Mutating a nanobody against a tail assembly chaperone

The target is a tail assembly chaperone, with this sequence: MAVRKGEAPRRIPVEIKFKGAAERVNLRVVFRNLTGTEFREYASRLTLGALLVELIESWDCDYPLSTEGFEQFEDERPGVCEGLLSGWHRARRLELEGN

The starting nanobody, numbered sequentially along its chain, is: EVQLVESGGGLVQPGGSLRLSCTTSTSLSNLFLVGWYRQAPGKQRELVASIWIVRHTSYADSMKGRFTISRDNARNTVFLEMNNLTTEDTAVYYCNALDLDSVSDDDHYWGQGTQVTVSS

Folding the sequences together gives this model.
């Protein structure tokens, strides 16, 4: 099985889990797998909410995928936007398997 | 490997101010997240403030309004400006970074820490 340049997966389906004192929040998210070059370019000029619009293709909650939707989500559940960005960072990385 | 060196700690009177510096061995554009943590004697280490590769900062609730995190990309340095200090701010302050290219989200780098002592 050959690894081919330019053919990295474009979509990464994952489950993102948050734990708070009063609730657990579990989201099924499909992330867009931006290249490191694309990510650095977006991160250099976008706000966190606007960046998340670029990183998330779809999810299983009813907050809209828009800057306004992320503002409402964060207002109601502080820390969610930082967690989503961290989730993207983790989800796209290859991890060396131990023997 | 990323090396972090903290400086700027010391002894200060209540109500005083200090500015801590964290100088990194790599460009800040290689760091996904840089944070300041503190640990007082007998207490658990706690997050104080963080600054992300995207233009975003966050603060622990008790620090809001008194502390400001910032960065100087040209000097590879992250700052923590601490104002209106009280004895409850006495702790060792640590700089911490998560590399953008790290293998795992648990691969944080830590500095050796700088002591801040607020005493009348």
């Amino acid at each position: 099985m050959a690894v081919r340049k330019g053919e990295a997966p474009r979509r990464i389906p994952v489950e993102i889990k948050f734990k708070g004192a009063a609730e657990r929040v579990n989201l099924r998210v499909v992330f867009r797998n931006l290249t490191g070059t694309e990510f650095r370019e977006y991160a250099s000029r976008l706000t966190l909410g606007a960046l998340l619009v670029e990183l998330i293709e779809s999810w299983d909650c009813d907050y809209p995928l828009s800057t306004e939707g992320f503002e409402q989500f964060e207002d109601e559940r502080p820390g969610v936007c930082e967690g989503l960005l961290s989730g993207w960072h983790r989800a796209r990385r290859l991890e060396l398997e131990g023997n | 490997e990323v090396q972090l060196v903290e400086s700027g700690g010391g002894l200060v009177q209540p109500g005083g101010s200090l500015r801590l510096s964290c100088t990194t061995s790599t460009s800040l554009s290689n760091l996904f997240l840089v944070g300041w943590y503190r640990q007082a004697p007998g207490k658990q280490r706690e997050l104080v403030a963080s600054i992300w590769i995207v233009r975003h900062t966050s603060y622990a609730d008790s620090m809001k309004g008194r502390f400001t995190i910032s960065r100087d990309n040209a000097r590879n340095t992250v700052f923590l400006e601490m104002n209106n200090l009280t004895t409850e701010d006495t702790a060792v302050y640590y700089c911490n970074a998560l590399d953008l290219d790290s293998v795992s989200d648990d691969d944080h780098y830590w500095g050796q820490g700088t002591q801040v002592t607020v005493s009348s």

All structures and binding effects described here are predicted by computation, and none is measured in a laboratory.

Step 1 is S58P, in the binder's CDR2, where the serine hydrogen bonds to the target's E82. The prediction flags a large loss of affinity, and the starting design stays. The variant cannot be placed reliably on the target. Proline has no hydroxyl to offer the glutamate and also constrains the backbone, and either could explain the loss.

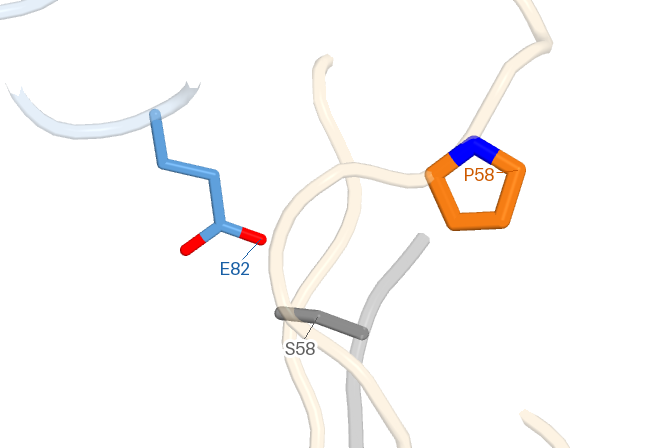
S58P overlaid on the earlier pose near target E82, with the old side chain in gray, the new one in orange and the target's residues in blue. In every panel, a dashed line is a polar contact in that particular model; the text goes by what most predictions agree on, which may be fewer bonds.

Step 2 is D101P, in CDR3. The aspartate forms a salt bridge with target R40, and its backbone hydrogen bonds to target R93. With D101P in place, predicted binding is far weaker than for the starting design, so it is dropped. No dependable binding mode emerges. The negative charge is gone, but proline may also force this loop into a shape that no longer follows the target.

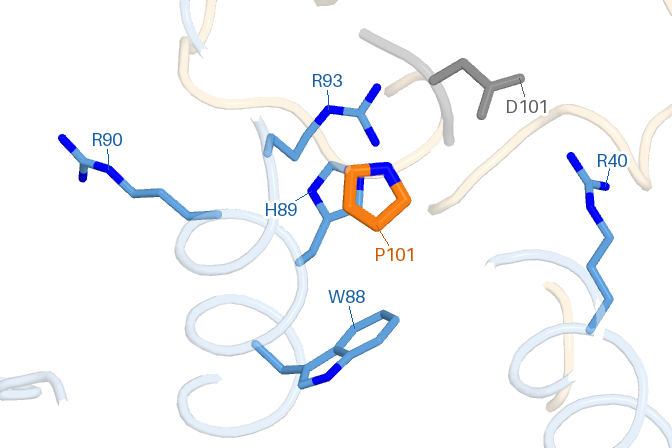
D101P overlaid on the earlier pose, with target R40, H89 and R93.

Step 3 is V54K. This CDR2 valine nestles against the target's A43, T47, L48 and L51. V54K is expected to weaken binding greatly and is discarded. The position of the binder becomes uncertain, plausibly because a long, charged side chain fits poorly where a compact one meets a mostly nonpolar patch.

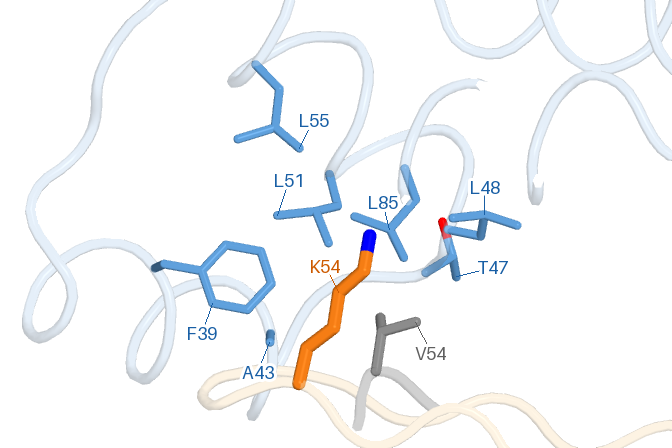
V54K superimposed on the earlier pose, among target A43, T47, L48 and L51.

Step 4 tries V54L, at the same valine on the same patch. Modelled binding drops sharply, and valine stays. Again there is no trustworthy complex to inspect. Leucine is hydrophobic too, but it is longer and branches farther from the backbone, which suggests that shape matters here as well as polarity.

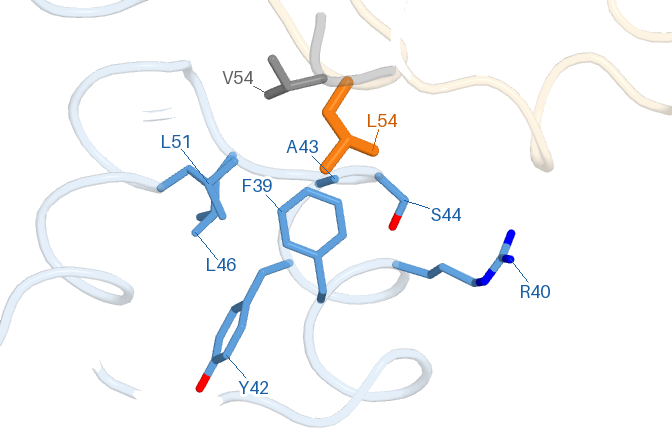
V54L superimposed on the earlier pose, near target F39, A43, L46 and L51.

Step 5 is F32Y+D99S. F32, in CDR1, rests against the target's F39, L85, S86 and H89, while D99, in CDR3, only grazes H89. With both mutations present, the binder's predicted hold loosens greatly, and neither is kept. The variant finds no convincing placement. The ring at 32 may have little room for an added hydroxyl, though the two effects cannot be separated.

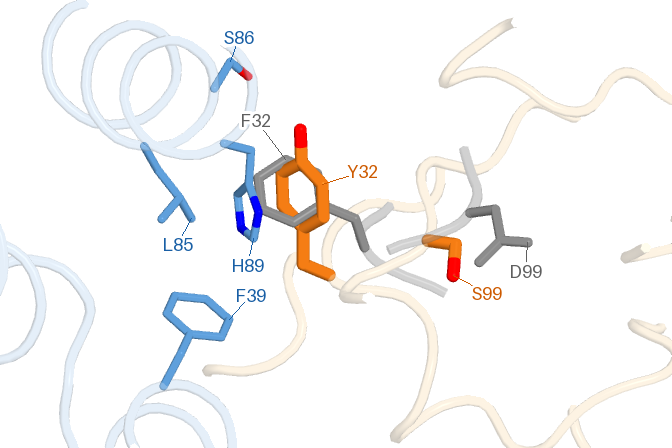
F32Y+D99S, shown with target F39, L85, S86 and H89.

Step 6 is R55G, in CDR2, where the arginine brushes the target's A43 and L46. The prediction flags an affinity gain, and this variant becomes the best design so far. G55 has no lasting contact with the target, and the binder's S102 loses a backbone hydrogen bond to target R93, so the contacts do not explain the gain. Glycine might let the loop turn more easily beside V54.

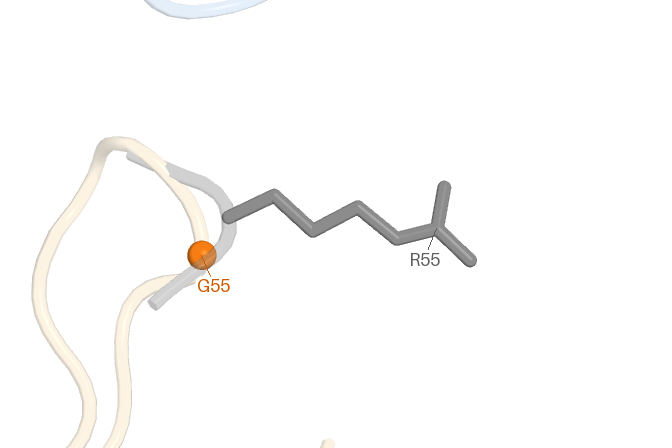
R55G, with no target residue close enough to be drawn.

Step 7 adds L98Y+S104T, both in CDR3, to the R55G design. L98 leans on target H89, and the backbone of S104 hydrogen bonds to target R93. With the pair in place, predicted binding is weaker than for the best design so far, so it is set aside. T104 keeps the backbone bond, but Y98 has no consistent contact with the target. The missing contact with H89 is a likely cause, although neither mutation is tested alone.

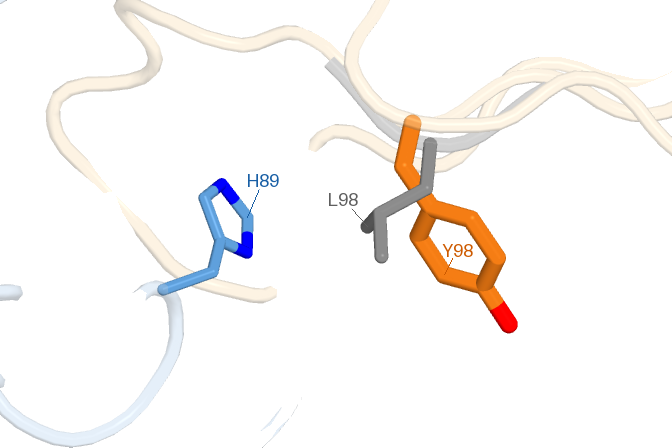
L98Y, shown with target H89.

Step 8 is S58Y+D105S. S58 hydrogen bonds to target E82, and D105, in CDR3, now lies at the fringe of target R93 and E95. The pair is expected to weaken binding greatly and is not kept. The resulting complex is too uncertain to read. Tyrosine carries its hydroxyl much farther out than serine and may be unable to serve E82, but D105S could also contribute.

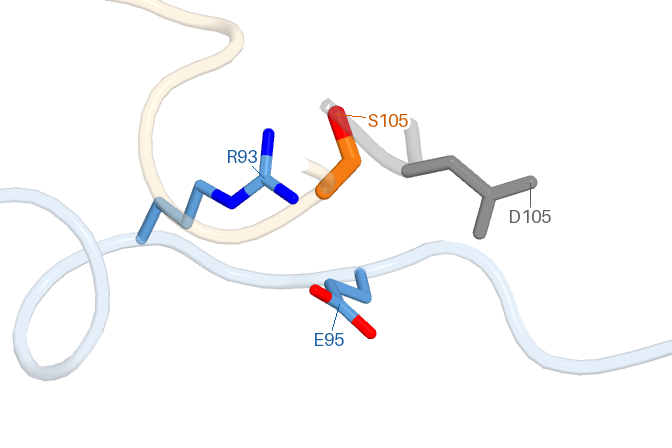
D105S overlaid on the earlier pose, beside target R93 and E95.

Step 9 tries S58N+S102R, replacing the serine bonded to target E82 and a CDR3 serine that lightly touches target H89 and R93. Modelled binding falls steeply, leaving the R55G design in place. No reliable arrangement of the two proteins appears. Every variant lacking S58 has fared badly, which suggests that E82 favors a short hydroxyl side chain, although an arginine at 102 could also be repelled by R93.

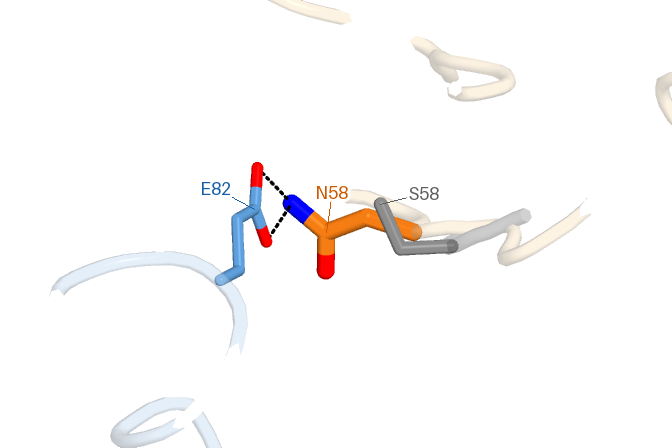
S58N, shown with target E82.

Step 10 is D106E, at a CDR3 aspartate with no regular contact with the target. With D106E present, the predicted hold is about the same, and the mutation is not adopted. The glutamate makes no lasting contact either. Keeping the charge and slightly lengthening a side chain outside the interface probably changes little.

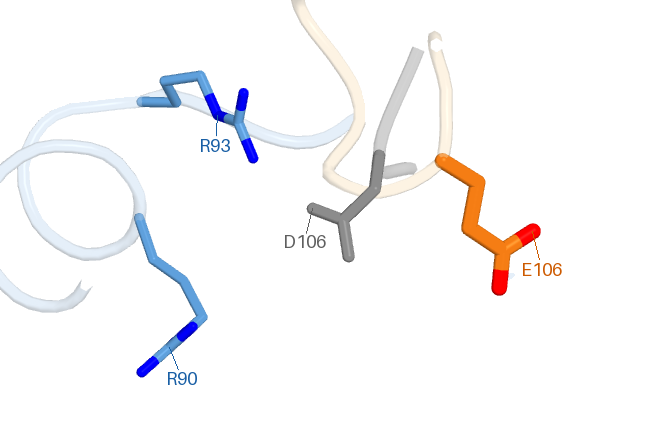
D106E, shown with target R90 and R93.

Step 11 is V54Y+L98H. V54 sits against target A43, L48 and L51, and L98 against target H89. The prediction flags a large affinity loss, and both mutations are discarded. The binder's placement is no longer credible. A bulky ring probably fits the valine's site poorly, as other replacements there suggest, but histidine at 98 may share the blame.

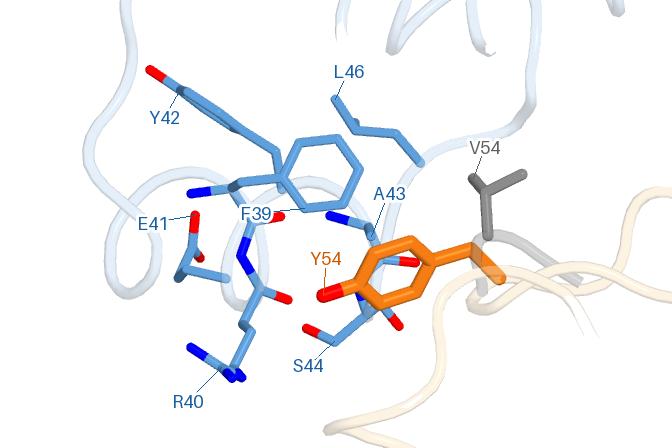
V54Y overlaid on the earlier pose, near target F39, R40, A43 and L46.

Step 12 is N30Y+D99L. N30, in CDR1, hydrogen bonds to target R40, and the backbone of D99 now hydrogen bonds to target H89. With this pair in place, predicted binding is stronger, making R55G+N30Y+D99L the best design so far.

Y30 keeps a hydrogen bond to R40 and also lies against it, while L99 preserves the backbone bond to H89. Elsewhere, the binder's I53 gains contact with target A43, and D101 loses its salt bridge to R40. Tyrosine suits arginine because it offers both a polar group and a flat surface. That may account for the gain, but its share cannot be separated from that of D99L.

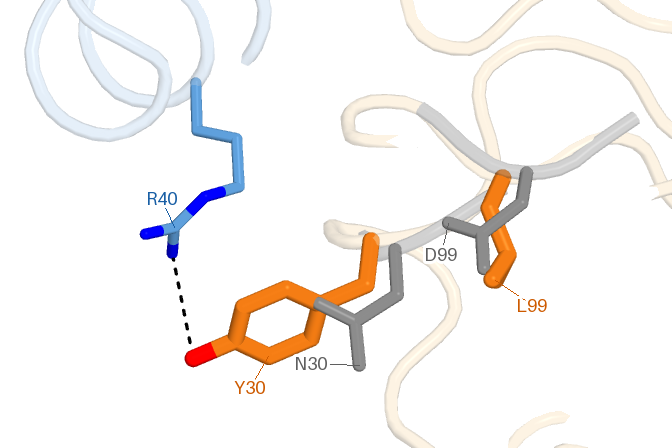
N30Y+D99L, shown with target R40.

Step 13 makes L100H in this new design. The CDR3 leucine presses against target F39 and R40, and its backbone hydrogen bonds to target H89. L100H is expected to weaken binding greatly, so leucine stays. The variant has no well-defined position on the target. A flat, more polar ring is probably a poor substitute for leucine against F39 and the nonpolar stem of R40.

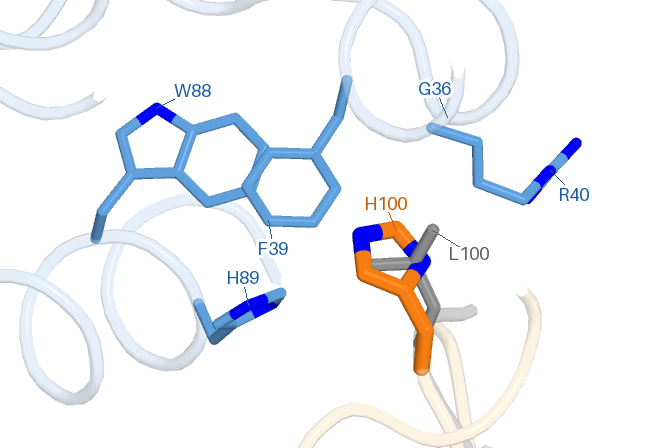
L100H, shown with target G36, F39, R40, W88 and H89.

Step 14 tries F32W, at the phenylalanine lodged among target F39, L85, S86 and H89. Modelled binding drops heavily, and the mutation is rejected. No dependable complex results. Tryptophan is still aromatic, so the likely problem is that its larger ring does not match a site that fits phenylalanine closely.

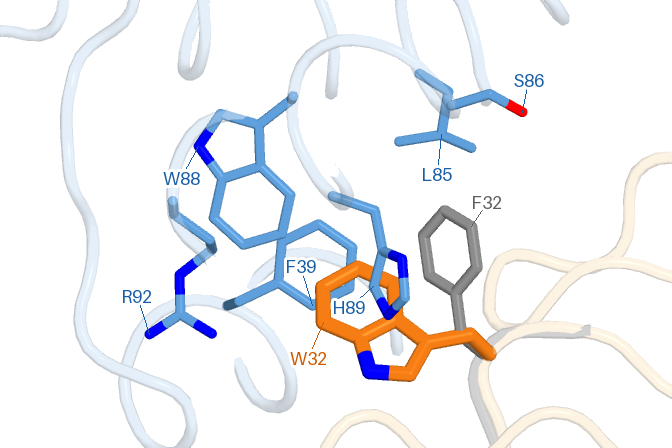
F32W superimposed on the earlier pose, among target F39, L85, S86 and H89.

Step 15 is V54M, at the valine that meets target A43, T47, L48 and L51. With methionine there, the predicted hold loosens greatly, and the best design so far is unchanged. The binding mode is again unresolved. Even a flexible nonpolar chain seems unable to stand in for valine's short, branched shape.

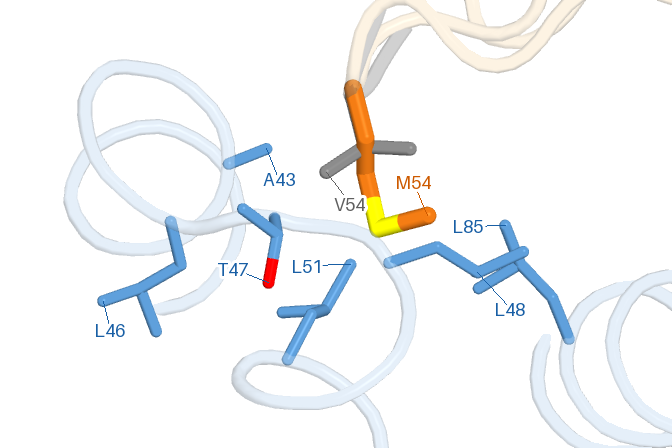
V54M overlaid on the earlier pose, with target A43, T47, L48 and L51.

Step 16 is Y30L+F32M, both in CDR1. Y30 lies along target R40 and hydrogen bonds to it, and F32 contacts target F39, L85, S86 and H89. The prediction flags a large loss of affinity, and the pair is dropped. The variant cannot be positioned with any certainty. Leucine offers R40 no side-chain hydrogen bond, and methionine lacks phenylalanine's flat face, so either or both may be responsible.

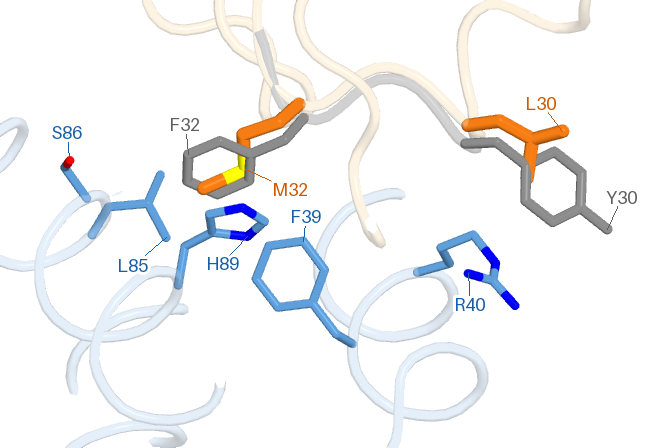
Y30L+F32M, shown with target F39, R40, L85, S86 and H89.

Step 17 is S102Y. In the best design so far, this serine rests against target R93 and hydrogen bonds to it. With S102Y in place, predicted binding is about the same, and serine is retained. Y102 only skims R93. Giving up the closer contact costs little, which suggests that this edge of the interface bears little of the load.

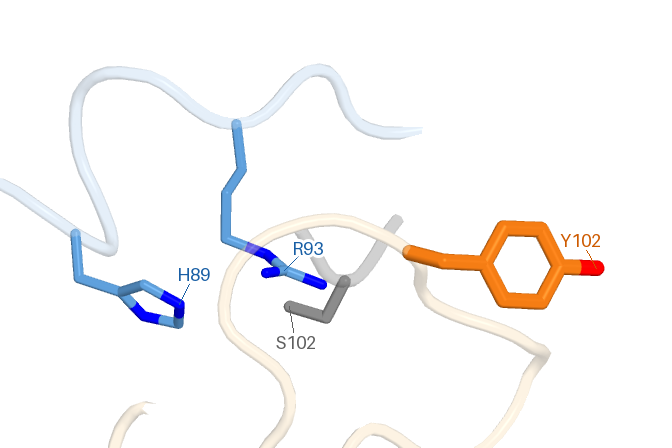
S102Y, shown with target H89 and R93.

Step 18 is V103T+S104E, in CDR3. V103 grazes target R93 and L94, and S104 now only brushes R93. The pair is expected to leave binding about as it is and is not carried forward. T103 makes no persistent contact, and E104 stays at the margin of R93. An opposite charge near an arginine seems to bring little when the two do not settle into a salt bridge.

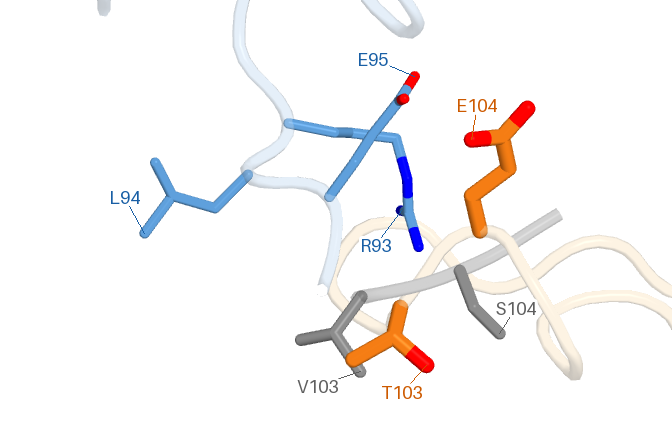
V103T+S104E, shown with target R93, L94 and E95.

Step 19 tries V54A, once more at the valine against target A43, T47, L48 and L51. Modelled binding falls sharply, and valine stays. No reliable placement is found. Alanine probably leaves the patch underfilled. Since both smaller and larger side chains fare badly, the site appears to need a close match in size and shape.

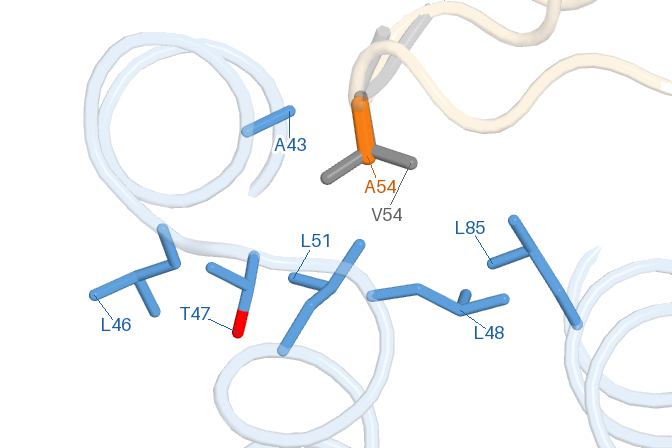
V54A overlaid on the earlier pose, with target A43, T47, L48 and L51.

The best design overall carries N30Y+R55G+D99L. It is predicted to bind far better than the starting design, and its interface is modelled with confidence. Its sequence is: EVQLVESGGGLVQPGGSLRLSCTTSTSLSYLFLVGWYRQAPGKQRELVASIWIVGHTSYADSMKGRFTISRDNARNTVFLEMNNLTTEDTAVYYCNALLLDSVSDDDHYWGQGTQVTVSS

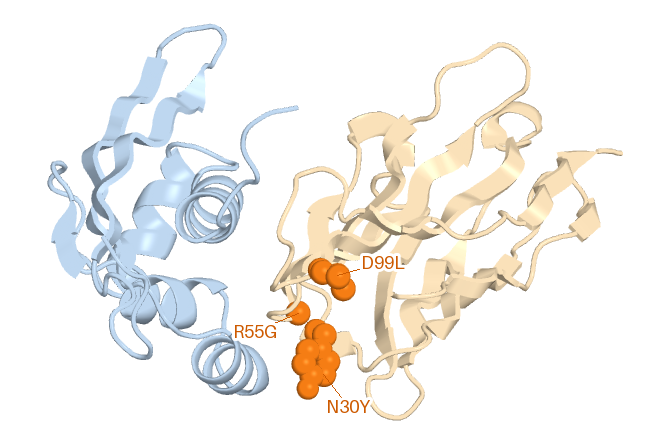
The whole final complex, with the target in pale blue, the binder in pale orange and the side chains that differ from the start as orange spheres.

Against this target, the predictions favor a closely fitted nonpolar core on a largely helical surface. The binder's position 32 favors phenylalanine against target F39, L85, S86 and H89. Position 54 favors valine against A43, T47, L48 and L51, and position 100 favors leucine against F39 and R40. Leucine at 98, beside H89, also looks worth keeping, though it is only replaced in pairs. The binder's W52, I53 and H56 extend the contact surface but are never mutated, so their preferences are unknown.

Around that core, the predictions favor serine at 58 to hydrogen bond with target E82, as H56 also does. They favor tyrosine at 30 against target R40 together with leucine at 99, and glycine over arginine at 55. The backbone at 99 and 100 bonds to target H89, and D101 ends up in a salt bridge with target R92. The mutations at 102, 103, 104 and 106 that leave the core alone make little predicted difference.

The changes to avoid, on these predictions, are proline at 58 or 101, histidine at 100, and a larger or smaller side chain at 32 or 54, even one that looks chemically conservative.